An exposed beta-strand edge asks two things of a binder: partners for its backbone hydrogen bonds, and side chains that suit the mixed apolar and polar surface around it. The site here was such an edge, on the IPT/TIG domain of BACOVA_02650 from Bacteroides ovatus, and the binder was an antibody Fv. All structures and shifts in binding described here were predicted, not measured.

Target: PYITRISATYPIKPGDQMTVIGGNFYEVQAVYLSTEQPAKDGTRPVDVQEITNYEVNNKYSQITLTAPA

Starting design: VH: EVQLVESGGGLVQPGGSLRLSCAASGFTFSYFWMNWVRQAPGKGLEWVGEIKNKADGYTTHYAESVKGRFTISRDDSKNSLYLQMNSLKTEDTAVYYCARLHSFVEASLIKIVYGAPWGQGTTVTVSS VL: DIVMTQTPLSLSVTPGQPASISCKSSQSLVYSFGFNMLNWVLQKPGQSPQRLIYEASRRDSGVPDRFSGSGSGTDFTLKISRVEAEDVGVYYCMQNKDLPTFGQGTKLEIK

In silico complex, binder last:
Amino acid sequence: PYITRISATYPIKPGDQMTVIGGNFYEVQAVYLSTEQPAKDGTRPVDVQEITNYEVNNKYSQITLTAPA
Amino acid sequence: EVQLVESGGGLVQPGGSLRLSCAASGFTFSYFWMNWVRQAPGKGLEWVGEIKNKADGYTTHYAESVKGRFTISRDDSKNSLYLQMNSLKTEDTAVYYCARLHSFVEASLIKIVYGAPWGQGTTVTVSS
Amino acid sequence: DIVMTQTPLSLSVTPGQPASISCKSSQSLVYSFGFNMLNWVLQKPGQSPQRLIYEASRRDSGVPDRFSGSGSGTDFTLKISRVEAEDVGVYYCMQNKDLPTFGQGTKLEIK
Repeated sequence: PYITRISATYPIKPGDQMTVIGGNFYEVQAVYLSTEQPAKDGTRPVDVQEITNYEVNNKYSQITLTAPA
Repeated sequence: EVQLVESGGGLVQPGGSLRLSCAASGFTFSYFWMNWVRQAPGKGLEWVGEIKNKADGYTTHYAESVKGRFTISRDDSKNSLYLQMNSLKTEDTAVYYCARLHSFVEASLIKIVYGAPWGQGTTVTVSS
Repeated sequence: DIVMTQTPLSLSVTPGQPASISCKSSQSLVYSFGFNMLNWVLQKPGQSPQRLIYEASRRDSGVPDRFSGSGSGTDFTLKISRVEAEDVGVYYCMQNKDLPTFGQGTKLEIK
């Protein structure tokens, strides 16, 4: 998989629809959403939620999800 | 179905050369980093090296034990990963696996985790 | 490189009893989303390796819930709550925070 763009209204609110645009979304095991952009080395903790009700489109180029509460 | 199938193993004398292949199917090979991992008889798993995808410049990295002797390459048009092994030593005797060990992508607020398939392995024996 | 150290290197367990395997890394495995980039890999006799656990505690699809992973930073544990005959094999911890490295492996046998 690769991600080219994330389409969302910022700031993200519970119930907002988000679209992850990219490609090759085969074999997805888990999708996670953070409330803030994480530091690469993990030195700044962020709130992260697993998204279990995401949908992958027929072309495996988009993942749609609803921001959780 | 995701599959990785290694081939090219065999018997070779010390100082010899051998080229291994890994054929990938069931996923878009060109988007993934790929790895070679080996296992000597009766021993544990040892990472051999990696090759990144086109977007990351096809950069390669190797374990110290093989650096300068082994070369990893790929042909995305053939969904194939290769390991060129030169100056072989008896300690290179092992089953060689291709595997997808970098199993996630992160961008902005999103992380996606995906599967981590392994091949069935091909056996290389370096012996006089 | 990040060094991974497993203990014990061998376990012999009565069926139905628990098993516990420890893995220690030379550096923290915490990465950008706060997950620990620690994987548990099982190689059953005569088979190629397969991932059981990713991100220290997440089970791969199809892995029975008697397998659980825990730990953070540098100290990690794999537990099998009730060992079954099909669980025999060699268990490796592996980190994918940086260039991948494996522990020495823990051979699990039924006695």

Residues are numbered sequentially along each chain. At the start, heavy-chain residues 109, 111 and 113 in CDR-H3 paired with the target backbone between Q29 and S34, while light-chain loops lay against target Y32, K40 and V48.

In step 1, the variant with heavy-chain L109R and light-chain Y54K showed improved predicted binding, and both changes were kept. The arginine retained the backbone pairing with target S34 and added hydrogen bonds to the backbone of S34 and T35. The lysine, a framework residue, hydrogen-bonded to target Q29, which the tyrosine had only grazed. Either new donor may have helped.

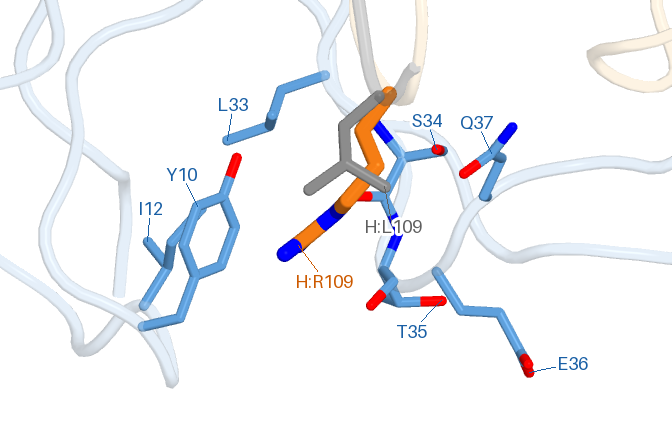
Heavy-chain L109R beside target S34, T35, E36 and Q37, with the old side chain gray, the new one orange and target residues blue. Only one of the repeated predictions is pictured each time, with dashes for its possible hydrogen bonds; the description keeps to bonds found in a majority of the models.

Predicted affinity following heavy-chain F32Y and K111Y in step 2 turned out far lower. Beforehand, the phenylalanine in CDR-H1 had rested on target P1 and the lysine on target Y32. The variant could not be placed reliably on the target, so no contacts explained the drop.

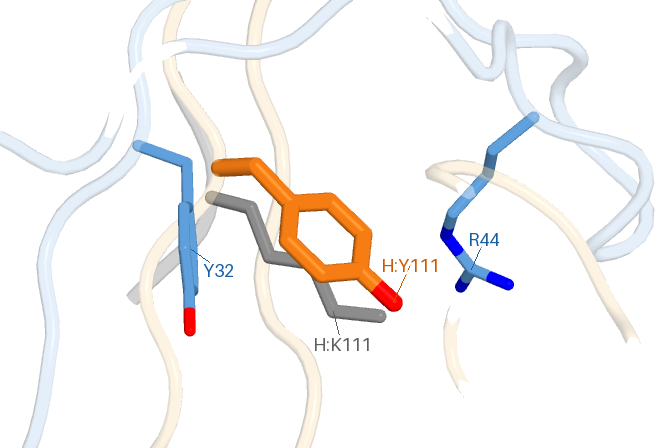
Heavy-chain K111Y with target Y32 and R44.

Step 3, heavy-chain K111A with Y114F, was about neutral for computed binding and was not kept. Alanine preserved the backbone hydrogen bond to target Y32 but gave up the side-chain packing, while phenylalanine still covered target P1, F25, Y26 and V28. Neither the long lysine nor the tyrosine hydroxyl seemed essential, although a new salt bridge from heavy-chain E106 to target K40 may have offset a loss.

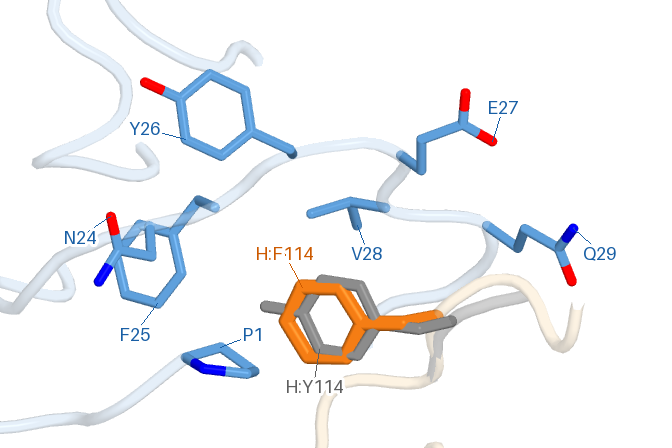
Heavy-chain Y114F with target P1 and N24 through Q29.

With heavy-chain Y31D, S108A and Y114F in step 4, the binder was expected to bind more avidly than the best design so far, and all three changes were carried forward. The aspartate in CDR-H1 traded packing on target Y2 for a hydrogen bond to N24, whose amide is a natural partner for a carboxylate. Position 108 stayed peripheral, and the phenylalanine kept most of the tyrosine's contacts. The new bond was a plausible contributor, though it was not isolated.

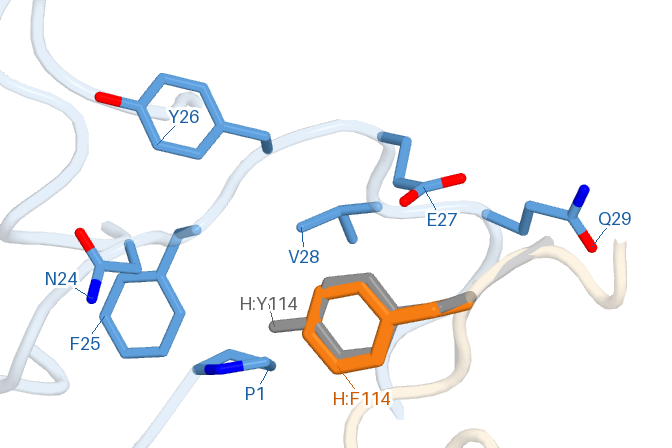
Heavy-chain Y114F near target P1, Y26, E27 and V28.

In step 5, the heavy-chain E106W and G115N variant showed greatly reduced predicted binding. Both CDR-H3 positions had been marginal; now tryptophan lay against target K40 and asparagine hydrogen-bonded to target E27 and Q29. However, heavy-chain R100 lost its salt bridge to target E27. That loss and the removal of an acid near target K40 may have outweighed the added contacts.

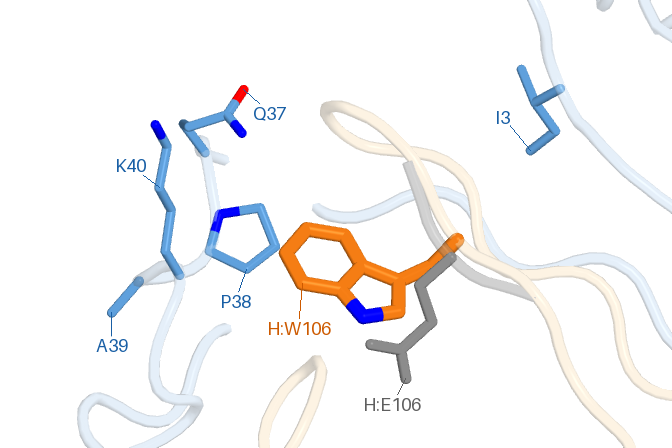
Heavy-chain E106W with target I3 and Q37 through K40.

Computed affinity after step 6, heavy-chain F32Y and R109L with light-chain K54Y, turned out essentially unchanged, so the step 4 design stayed. The heavy-chain ring at 32 still met target P1. Leucine kept the backbone pairing with target S34 without arginine's side-chain bond, and light-chain R51 took over from position 54 in bonding to target Q29, which perhaps compensated.

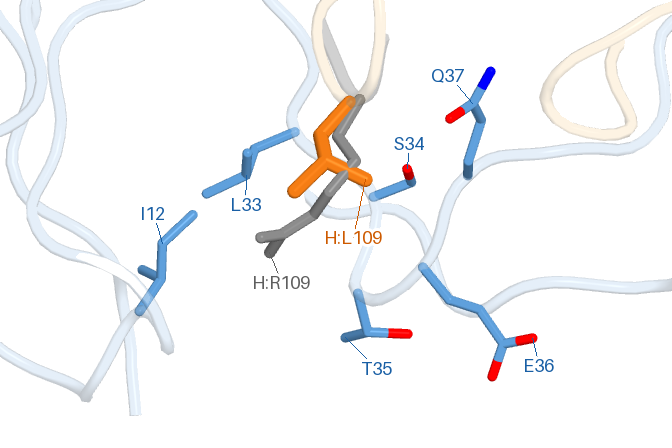
Heavy-chain R109L with target I12 and L33 through Q37.

Heavy-chain F32Y and K111Y, applied to the step 4 design in step 7, were roughly neutral for predicted binding and were not adopted. The tyrosines reproduced the old contacts with target P1 and Y32, respectively. The same pair had fared far worse in step 2, which suggested that its effect depended on the surrounding sequence.

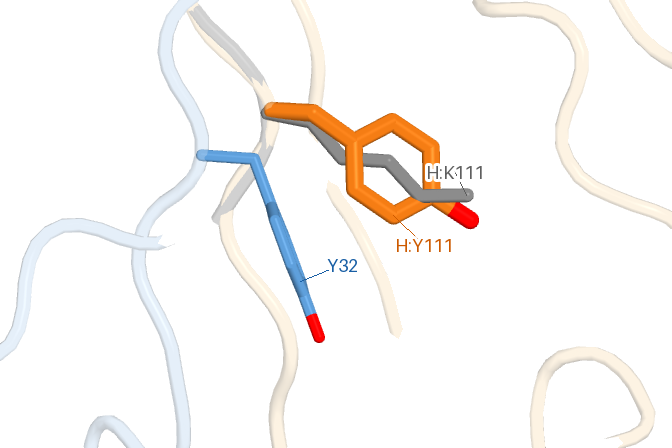
Heavy-chain K111Y beside target Y32.

The step 8 binder, with heavy-chain R109Y and F114Y and light-chain F35L, was expected to bind far less avidly than the best design so far. Tyrosine at 109 reached target Y10 and I12 but lacked arginine's side-chain bond to the target backbone. In CDR-L1, leucine held target Y32 but let go of V48. Either loss could have mattered, whereas tyrosine at 114 had already appeared tolerable.

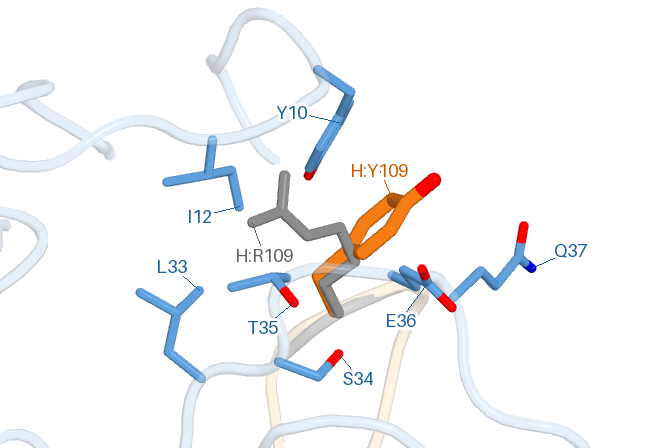
Heavy-chain R109Y with target Y10, I12 and L33 through Q37.

In step 9, the heavy-chain T28N, R100K and R109S variant showed reduced modelled binding. The asparagine in CDR-H1 added a contact with target Y26, but lysine, shorter than arginine, did not sustain the salt bridge to target E27. Serine bonded to the backbone of target Q37 while giving up the packing along L33 through Q37. Both shortened side chains were possible causes.

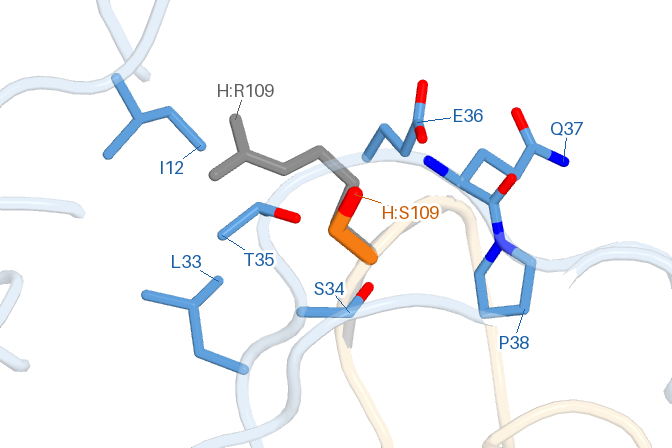
Heavy-chain R109S with target I12 and L33 through P38.

Predicted affinity following heavy-chain K111R and F114Y with light-chain K54Y, in step 10, turned out lower. Both heavy-chain positions kept their contacts, while the light-chain tyrosine touched target Q29 without the lysine's hydrogen bond. Since light-chain D60 picked up a bond to that glutamine, the contacts gave no clear explanation.

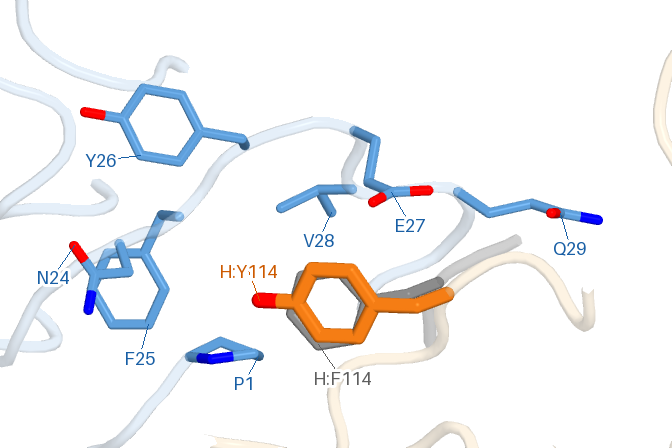
Heavy-chain F114Y with target P1 and N24 through Q29.

Step 11, heavy-chain A108M with light-chain Y31S and D60T, was unfavorable for computed binding. Methionine reached from the periphery onto target R5 and I6, while heavy-chain I110 shifted from target I6 to I3, hinting at crowding. The light-chain residues, in CDR-L1 and CDR-L2, made little contact before or after, but indirect effects could not be excluded.

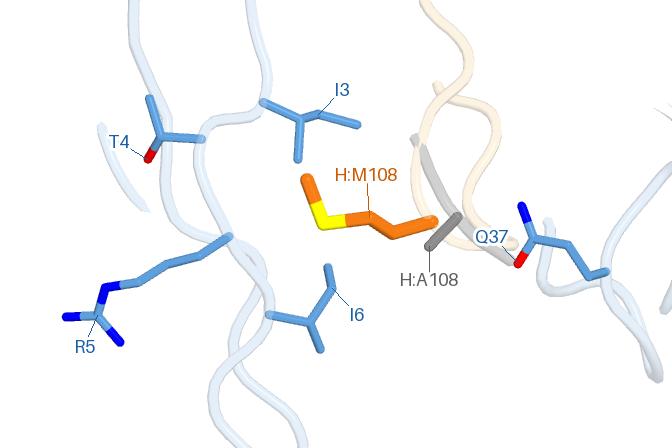
Heavy-chain A108M with target I3 through I6 and Q37.

With heavy-chain F114S and G115V and light-chain F35L, the step 12 binder was expected to bind much less avidly than the best design so far. Serine retained only target P1 from the patch that the ring had covered, leaving Y26, E27 and V28. Valine gained a backbone bond to target E27, and leucine this time kept both target Y32 and V48, so the missing ring seemed the likeliest cause.

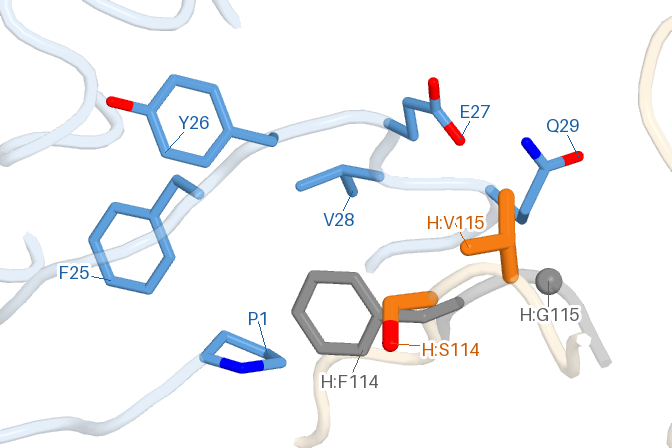
Heavy-chain F114S and G115V with target P1 and F25 through Q29.

In step 13, the heavy-chain A108L, R109F and K111Y variant showed sharply reduced predicted binding. Leucine reached target I6, phenylalanine gained target Y10 but could not donate arginine's side-chain bond, and tyrosine stayed on target Y32. Heavy-chain I110 and I112 lost contact with target L33 and F25, respectively. So much bulk in one short stretch may have unsettled the strand.

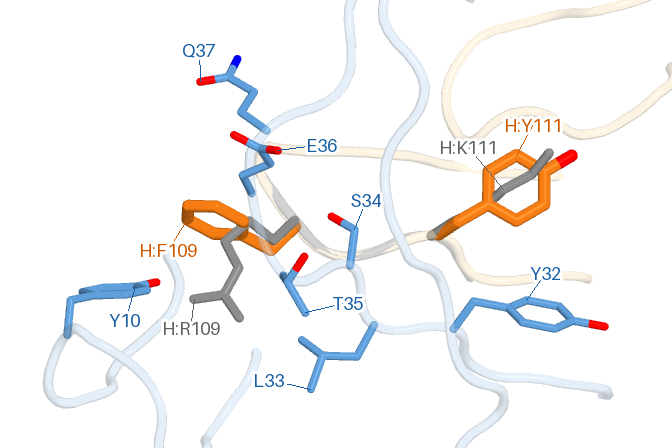
Heavy-chain R109F and K111Y with target Y10 and Y32 through Q37.

Modelled affinity after heavy-chain G115Y and light-chain S32V in step 14 turned out lower. The tyrosine gained no real contact over glycine, and the salt bridge from heavy-chain R100 disappeared. Valine in CDR-L1 touched target P38 and K40 but lost serine's backbone bond to K40, perhaps because its branched side chain shifted the loop.

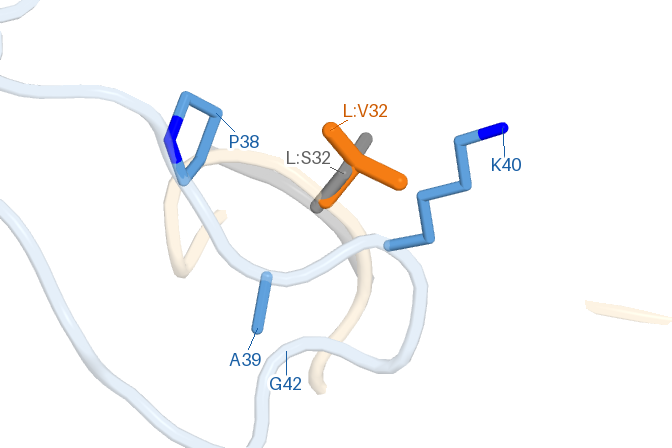
Light-chain S32V with target P38, A39, K40 and G42.

Step 15, heavy-chain R109H, F114Y and G115Q, was close to neutral for predicted binding and was not kept. Histidine hydrogen-bonded to the backbone of target S34 and T35, apparently standing in for arginine. Tyrosine kept a ring on target P1, E27 and V28. Glutamine settled against target Q29, showing that position 115 could accept a side chain in this combination.

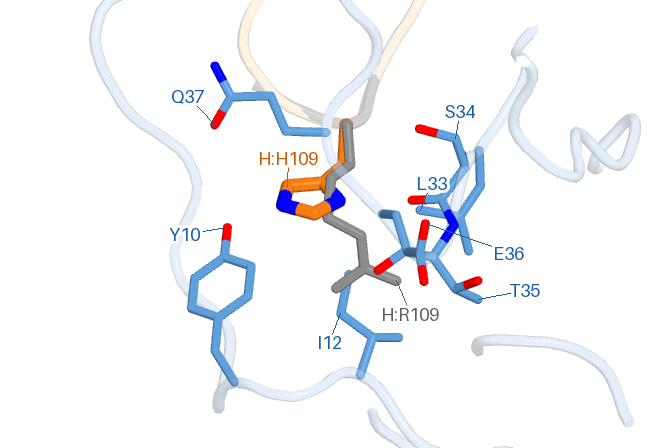
Heavy-chain R109H with target Y10, I12 and L33 through Q37.

The step 16 binder, with heavy-chain D31Y and F114P, was expected to bind far less avidly than the best design so far. No dependable model of the complex emerged. The changes removed the aspartate that bonded to target N24 and the ring that covered target P1 and V28. Tyrosine at 31 had been accommodated in the starting design, so proline, which also constrains the backbone, was the stronger suspect.

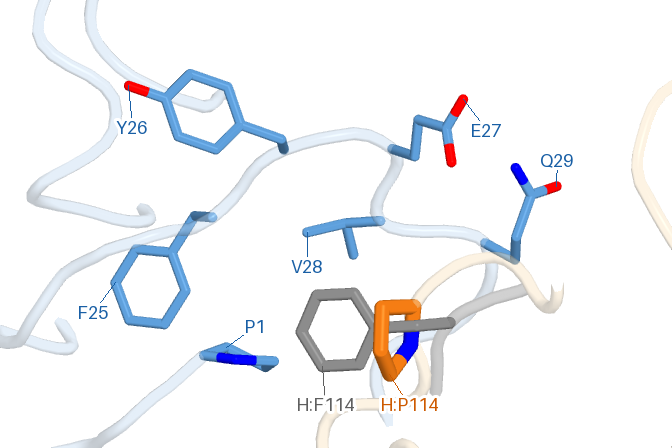
Heavy-chain F114P with target P1 and F25 through Q29.

In step 17, the variant with heavy-chain R109L and K111Y and light-chain K54Y showed improved predicted binding and became the best design so far. Leucine kept the backbone pairing with target S34 and lay against Y10, E36 and Q37. Both new tyrosines packed against target Y32, and the light-chain one also hydrogen-bonded to it, leaving target Q29 to light-chain D60. This aromatic cluster may explain the gain. Each change had appeared before without benefit, so the credit belonged to the combination.

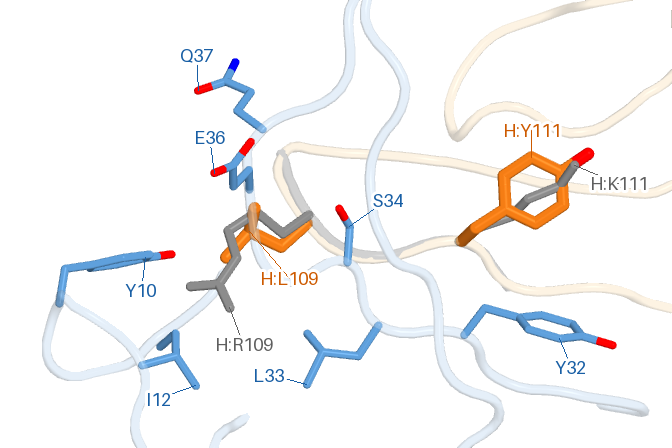
Heavy-chain R109L and K111Y with target Y10, Y32, S34, E36 and Q37.

Computed affinity following heavy-chain A107S and F114Y in step 18 turned out about the same, and neither change was kept. Serine touched target I3 as alanine had, and tyrosine covered target P1, E27 and V28 like phenylalanine. Neither added hydroxyl found a hydrogen-bond partner on the target, consistent with the flat result.

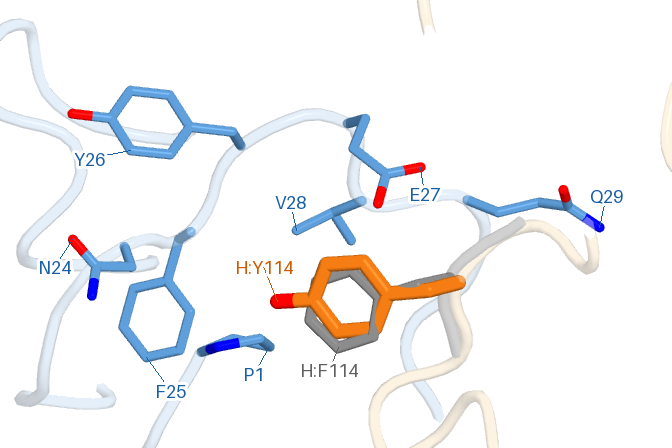
Heavy-chain F114Y near target P1, E27 and V28.

The best design overall came from step 17 and was predicted to bind far better than the start. It carried heavy-chain Y31D, S108A, K111Y and Y114F, both step 1 changes having been reversed.

Final design: VH: EVQLVESGGGLVQPGGSLRLSCAASGFTFSDFWMNWVRQAPGKGLEWVGEIKNKADGYTTHYAESVKGRFTISRDDSKNSLYLQMNSLKTEDTAVYYCARLHSFVEAALIYIVFGAPWGQGTTVTVSS VL: DIVMTQTPLSLSVTPGQPASISCKSSQSLVYSFGFNMLNWVLQKPGQSPQRLIYEASRRDSGVPDRFSGSGSGTDFTLKISRVEAEDVGVYYCMQNKDLPTFGQGTKLEIK

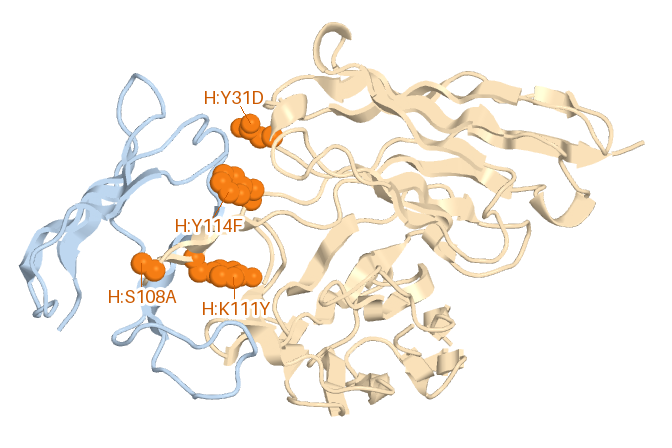
The final complex, with the target pale blue, the binder pale orange and side chains that differ from the start as orange spheres.

The predictions favored a CDR-H3 that paired its backbone with the target through heavy-chain 109, 111 and 113, with the apolar I110 and I112, never varied, against target I3, I6, V20, V28 and I63. They favored phenylalanine or tyrosine at heavy-chain 114, and tyrosines at heavy-chain 111 and light-chain 54 joining light-chain F35 around target Y32. Leucine, arginine and histidine each suited heavy-chain 109 in some setting. At the polar rim, the best design joined heavy-chain D31 to target N24, the light-chain S32 backbone to target K40, and heavy-chain R100 to target E27, although that salt bridge was sometimes lost without penalty.

Because changes always came in groups, the cautions rested on association. The predictions disfavored designs with serine or proline at heavy-chain 114, methionine or leucine at heavy-chain 108, phenylalanine, tyrosine or serine at heavy-chain 109, or leucine at light-chain 35, and no design that replaced heavy-chain G115 came out ahead.